# Mutations in a minibinder against an ABC transporter related protein

The binder covers a surface of helices, strands and loops on an ABC transporter related protein from Thermoprotei, where aromatic and aliphatic side chains lie among charged ones. All structures and binding effects here are computed predictions, not measurements.

Target: MIELKDLTKYYGRARGIEHVTFSVNNGEVVGLVGLNGAGKTTTIKVTAGVLRPTSGDAIIDGISIVSDKVEASRRVGWVPELPNFEDDFRAKDYLVYLAGYYNITGRQADELAERLLAEVGLSGAEGRRLREYSQGMRKRFALAASMISDPDNYLFDEVLNGLDPQGIAFFRKFALDSRQGGKAILFSSHILSEVQNVANRVVFIHRGRAIAVKAMDEIMAEARAAVKVVVANPDDKVLDVLSQLGKARAMGRDSFEVSGASPDQVTSQLVARGYKVMQVTQVGGLEEYFFSLIGGEGS

Starting binder, 82 residues: MAKIRIHVSRALAGVSAIVPASVSDEEIAAIVRKLKRAFAKRYGDSDDLDDLPVQVVPAKRPRRPYGPATFSPRVNVADLDD

Co-folded model of the target and the binder:
């Protein structure tokens, strides 16, 4: 469980964040949404204990990052936007080295390191030096490193940035599995369609302040979010299949609209039932909600 | 031949440099100040730099790590600001 209590950070006189208050409960995936410079990275770094707050606190599993940052930091897996390591280490050796901090040694450390590298799709690269990793491989390795202690809390800063589609698919599965496992995830992304796919709550941050905290279902309803799909081989059962996912209606002979489901859910269910999906389009949603909230068009 | 590592960290973040073990205490203090500024530049913390934990350890991979800083790149002291 992650709790931010009046969390405030100034860099001298320059505002980072002010009075940021929210929680990430066990079994929640919370998206932190805001423009560049709104305070997303500052929020994550202070909550991870990497930066000291000017005032307020962050509480990780009941442990203050102000009074006991070492113990709090043991309870969190952190991935920075630009992960950098001891680049002379071979990847497996570095994970074994880090496992020693958590009293995991010998064969257990070797097996853990191999398992984590396989989970993040780095099988076959275990013996390579970290300086030889591409940026996408470094992000995957950072995810593996964050998982060594099997923490109940995760803090991810622009974690999707630099991942290929396979890496993004891995992150979606990781977030779903972590949510089902009772873990707490706070992550930032400027890729709002992916936030919409994985988060069950969203914190909107603007000019260093948390201006709204909303359930994803509430956001989608208020934004009148829907998925438009075109099916090449429609029959009279398509609407029944889509109605199992949410509120569905026919827009034409081969065109349908579904509220309360994601594009991926719609596509997966239709393809699993043998339908050929010709087009899937998100209408409305998180991005439109965000910009209306910060007063972009106002109307 | 013998080298030391100077490591500045907070929580899971750090920065380090490897230098000859023959450097003086004055040179170590200067390197520490440069590393603390590099930490602040990399992670954005300009306050409480005097309180940043510092470790001086042998440069070879120790049996126990110099700290839990998962993200702790090594920098070249020559590339750091005075």
């Amino acid at each position: 469980m992650i709790e931010l209590k009046d969390l405030t950070k100034y860099y001298g006189r320059a505002r980072g964040i002010e009075h940021v208050t929210f929680s990430v409960n066990n079994g929640e995936v919370v998206g932190l949404v805001g423009l560049n410079g709104a305070g997303k990275t500052t929020t994550i770094k202070v909550t991870a204990g990497v930066l000291r707050p000017t005032s307020g606190d962050a509480i990780i599993d009941g442990i203050s990052i102000v009074s006991d940052k070492v113990e709090a930091s043991r309870r969190v897996g952190w991935v920075p936007e630009l992960p950098n390591f001891e680049d002379d280490f071979r990847a497996k050796d570095y994970l074994v080295y880090l496992a020693g901090y958590y009293n995991i040694t010998g064969r257990q450390a070797d097996e853990l390191a191999e398992r984590l590298l396989a989970e993040v799709g780095l099988s076959g690269a275990e013996g390579r030096r970290l300086r030889e990793y591409s940026q996408g491989m470094r992000k995957r390795f950072a995810l593996a490193a964050s998982m060594i202690s099997d923490p109940d809390n995760y803090l991810f800063d622009e974690v999707l940035n630099g991942l290929d589609p396979q890496g993004i698919a891995f992150f979606r599965k990781f977030a779903l599995d972590s949510r089902q496992g009772g873990k707490a995830i706070l992550f930032s992304s400027h890729i709002l369609s992916e936030v919409q796919n994985v988060a069950n709550r969203v914190v909107f941050i603007h000019r260093g302040r948390a201006i709204a905290v909303k359930a994803m279902d509430e956001i989608m309803a208020e934004a009148r979010a829907a998925v438009k799909v075109v099916v090449a081989n429609p029959d009279d059962k398509v609407l029944d299949v889509l109605s199992q996912l949410g509120k569905a209606r026919a827009m034409g002979r081969d065109s349908f609209e579904v509220s309360g489901a994601s594009p991926d859910q719609v596509t997966s269910q239709l393809v699993a039932r043998g339908y050929k999906v010709m087009q899937v389009t998100q209408v409305g949603g998180l991005e439109e909600y965000f910009f209306s909230l910060i007063g972009g068009e106002g109307s | 031949m013998a080298k030391i590592r100077i490591h500045v960290s907070r929580a899971l973040a750090g920065v380090s440099a490897i230098v000859p073990a023959s450097v003086s205490d004055e040179e170590i203090a200067a390197i520490v100040r440069k590393l603390k500024r590099a930490f602040a530049k990399r992670y954005g913390d300009s306050d409480d730099l005097d309180d940043l934990p510092v470790q001086v350890v042998p440069a070879k991979r120790p049996r126990r790590p110099y700290g839990p800083a998962t993200f702790s790149p090594r920098v070249n002291v020559a590339d750091l600001d005075d």

Mutations always refer to the binder. Each variant is made from, and compared with, the running best, initially the starting design.

## A13S and A69G

Strand residue A13 rests on target V50 and W78, while loop residue A69 grazes target Y94. Should the binder carry both mutations, its predicted affinity will fall sharply. No reliable pose emerges. A hydroxyl may suit the nonpolar patch poorly, or glycine may loosen the loop.

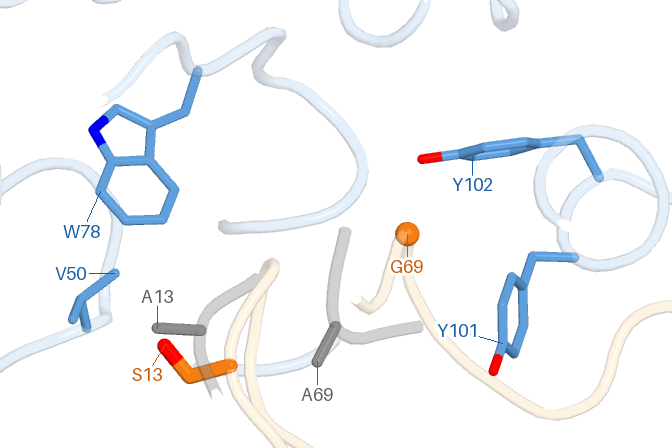
A13S and A69G near target V50, W78, Y101 and Y102, with old side chains gray, new ones orange and target residues blue. In every panel, a dashed line is a polar contact in that particular model; the discussion ignores those that don't recur across predictions.

## R10L and G44E

Strand residue R10 contacts target G49, V50 and K69 and hydrogen-bonds to the V50 backbone, near the like-charged R52. Loop residue G44 skims target Y11 and L51. Together, the mutations are a major predicted setback, leaving the pose uncertain. Leucine cannot make a side-chain hydrogen bond, and glutamate may crowd the loop; either could be responsible.

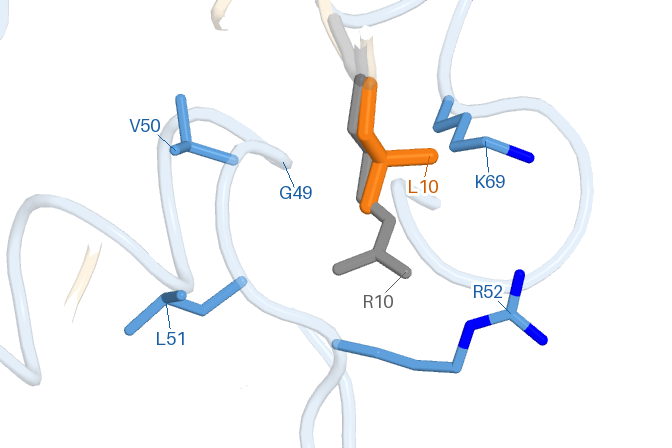
R10L, overlaid on the earlier pose, with target G49, V50, L51, R52 and K69.

## Y66K

Loop residue Y66 hydrogen-bonds through its backbone to target Y97. Y66K is expected to lower affinity, and the binder cannot be placed confidently. Lysine keeps the same backbone groups, so this contact does not explain the loss.

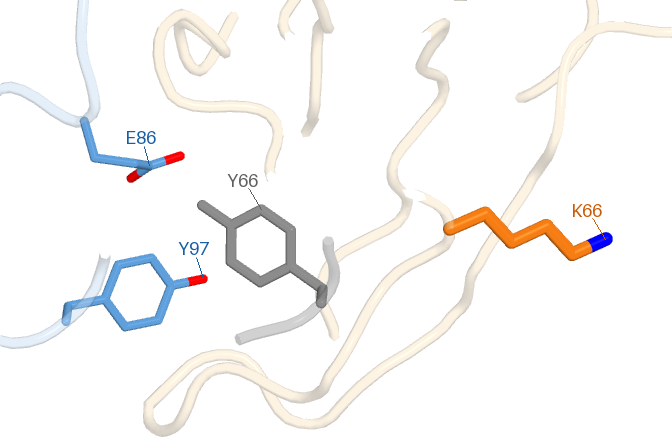
Y66K, overlaid on the earlier pose, with target E86 and Y97.

## A11G and P73L

Both positions lie in loops, A11 against target G49 and V50, and P73 against target N84. Predicted binding after these mutations is on par with the running best. G11 makes only glancing contacts and L73 still meets N84. Binder D48, R61 and R64 gain contacts with target R52, Y97 and G100, respectively, perhaps compensating.

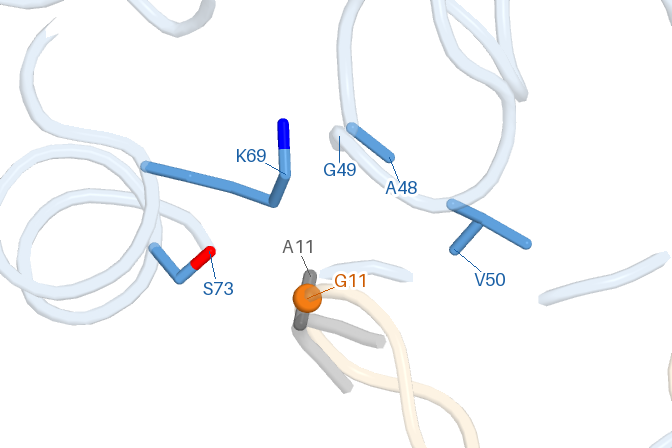
A11G with target A48, G49, V50, K69 and S73.

## A11G

This mutation alone removes the methyl group lying against target G49 and V50. Introducing it greatly lowers predicted affinity, with no dependable pose. Since the same glycine is tolerated alongside P73L, its cost appears to depend on context.

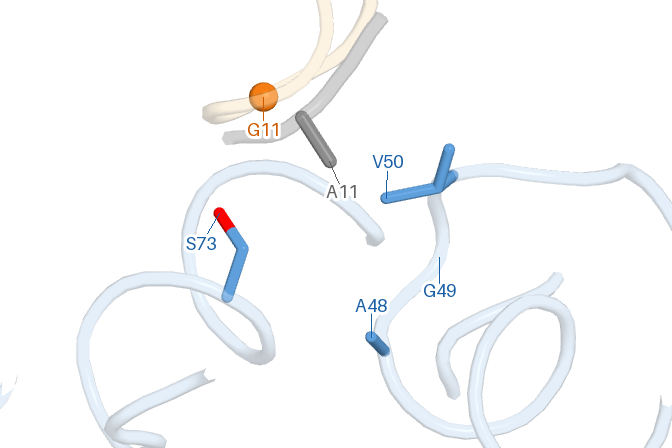
A11G, overlaid on the earlier pose, with target A48, G49, V50 and S73.

## P73L

Here only the proline touching target N84 changes. Should the binder carry P73L, its predicted affinity will hold steady. Leucine keeps that contact, suggesting that either nonpolar side chain serves, although binder A11 loses target V50 and binder T70 loses its backbone hydrogen bond to target Y94.

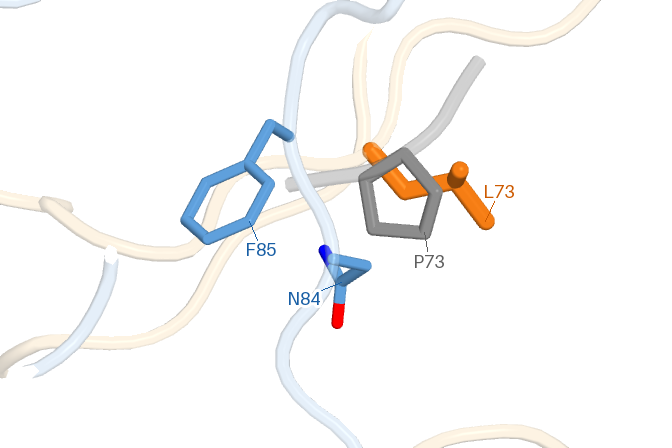
P73L with target N84 and F85.

## F71S

Loop residue F71 nestles among target W78, P80, P83, F85 and A142. F71S is a severe setback for modelled binding and yields no trustworthy pose. A small polar serine probably leaves this hydrophobic pocket unfilled.

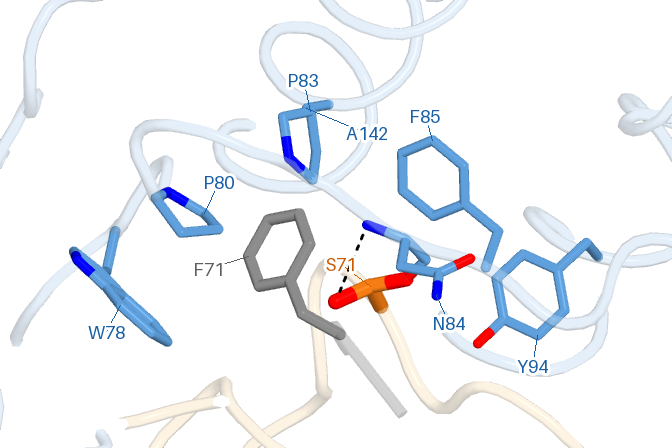
F71S with target W78, P80, P83, N84, F85, Y94 and A142.

## S72T

Loop residue S72 lightly brushes target N84, F85 and E86. S72T is expected to reduce affinity, and its pose is unresolved. Such faint contacts explain little, though a branched side chain might distort the loop beside binder F71.

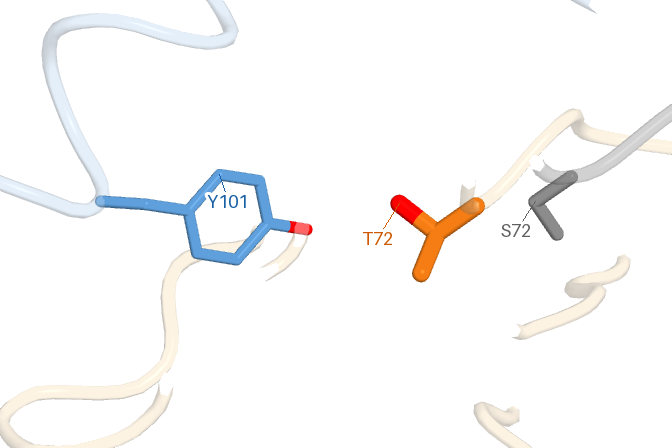
S72T with target Y101.

## D45G

Loop residue D45 forms a salt bridge with target K9 and leans on L51. Computed binding after D45G is far worse than that of the running best, without a credible pose. Losing the charge pair and adding flexibility could both contribute.

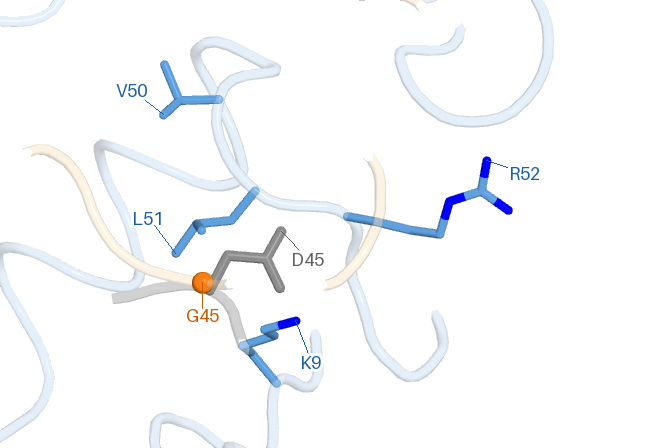
D45G with target K9, V50, L51 and R52.

## R63K

Loop residue R63 has no persistent target contact. Introducing R63K raises predicted affinity greatly, and this variant becomes the running best. K63 only grazes target Y97, but binder R61 gains a salt bridge to target E86 and contact with Y97, while binder R64 meets target G100. The benefit seems indirect, perhaps through a repositioned loop.

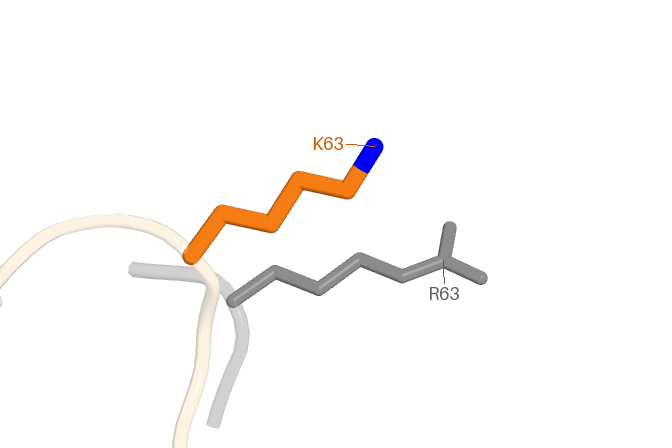
R63K, with no target residue close enough to be drawn.

## P53E and R64K

Strand residue P53 makes no lasting target contact; loop residue R64 touches target G100 and hydrogen-bonds to N103. Should the binder carry both mutations, its predicted affinity will rise, so both are carried forward. E53 also lacks steady contacts, and K64 keeps the arginine's partners. Binder P65 trades target G100 for L98, and binder D51 loses a salt bridge to target R52. These shifts neither explain the gain nor single out one mutation.

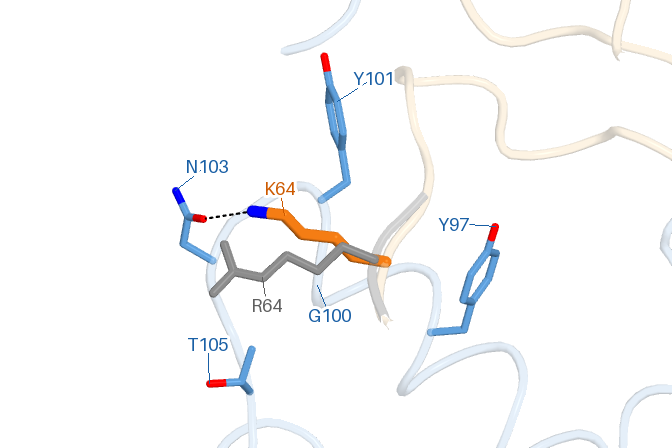
R64K with target Y97, G100, Y101, N103 and T105.

## S16V and K64R

Strand residue S16 has no regular target partner, while K64 engages target G100 and N103. The pair is a neutral change for predicted binding and is not retained. V16 touches target E86, and R64 adds a hydrogen bond to the target G100 backbone. Binder R61 loses its salt bridge to target E86, and binder D47 its hydrogen bond to target G12, so gains and losses may cancel.

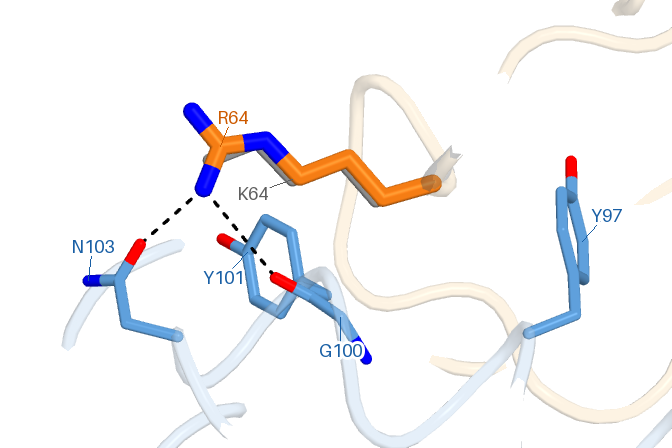
K64R with target Y97, G100, Y101 and N103.

## A11G and L52A

A11 now lies against target G49 and K69, while loop residue L52 has no consistent target contact. These mutations are expected to leave affinity intact, and the running best stands. Binder G11 and L12 form backbone hydrogen bonds with target G49 and A48, respectively, while binder R10 shifts from target G49 and V50 to L51. Backbone pairing may offset the missing methyl in this context.

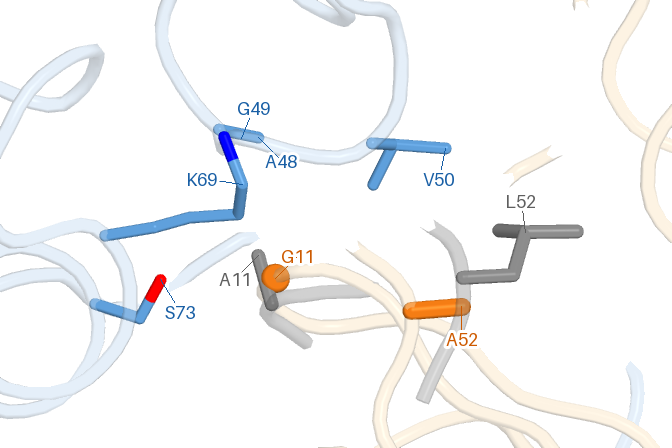
A11G and L52A with target A48, G49, V50, K69 and S73.

## K63V and T70Y

K63 skims target Y97; loop residue T70 touches target A145 and hydrogen-bonds through its backbone to Y94. Predicted binding after both mutations is much worse than that of the running best. V63 reaches target Y101, and Y70 contacts target L98 and S146 and hydrogen-bonds to the W78 backbone. However, binder L12, Y43 and R61 lose target S73, W78 and E86, respectively. The bulky tyrosine may displace the binder, though valine could also be responsible.

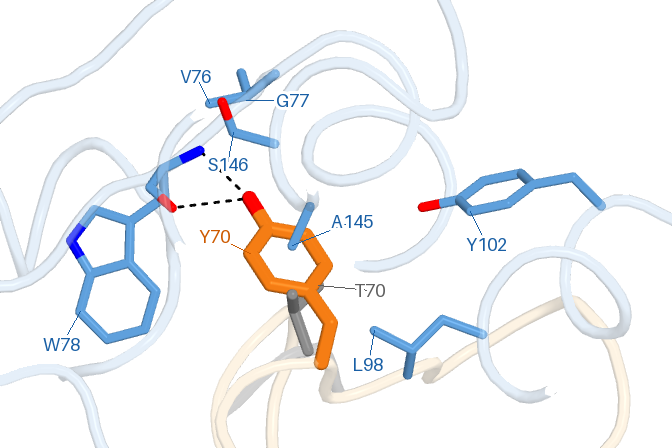
T70Y with target V76, G77, W78, L98, Y102, A145 and S146.

## L12V and K63S

Loop residue L12 sits against target S73 and W78, and K63 just reaches target Y97. Introducing both mutations sharply lowers predicted affinity. V12 keeps only W78, and S63 has no steady contact. Despite some new contacts elsewhere, binder R61 loses target E86, F89 and Y97. Valine's shorter reach or a rearranged loop around R61 may be the cause.

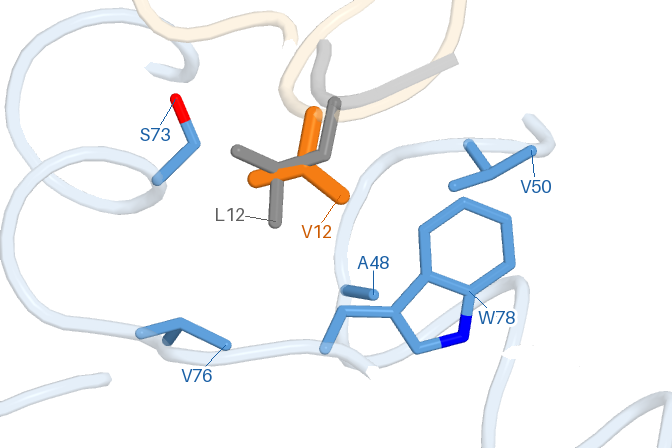
L12V with target A48, V50, S73, V76 and W78.

## The overall best design

The best design carries P53E, R63K and R64K. It is predicted to bind far better than the start, with a confidently modelled interface.

Final binder: MAKIRIHVSRALAGVSAIVPASVSDEEIAAIVRKLKRAFAKRYGDSDDLDDLEVQVVPAKRPKKPYGPATFSPRVNVADLDD

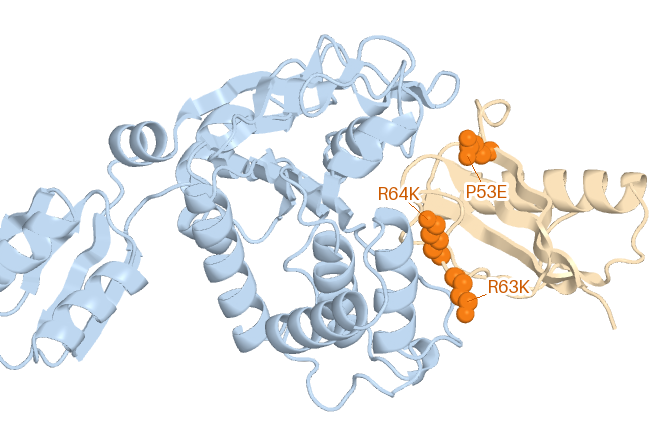
The final complex, with the target pale blue, the binder pale orange and side chains that differ from the start as orange spheres.

## What this target wants from a binder

The predictions favor a large hydrophobic side chain, here binder F71, in the pocket beside target W78, and an acidic residue at binder 45 facing target K9. The modelled interface also uses nonpolar binder A11, L12 and A13 along target G49, V50 and W78, with binder R10 bonding to the target V50 backbone. Binder R5, R61 and R74 pair with target E86 and D88, and binder D48 with target R52.

Lysine is favored at binder 63, apparently indirectly, and E53 with K64 as a pair. Position 64 accommodates either lysine or arginine, and position 73 proline or leucine.

The predictions argue against F71S, D45G, Y66K and S72T, and make glycine at 11 a context-dependent risk. Losses involving binder 10, 12, 13, 44, 69 and 70 come only from paired mutations, so their individual causes remain uncertain. Added contacts do not guarantee better predicted binding when established ones are lost.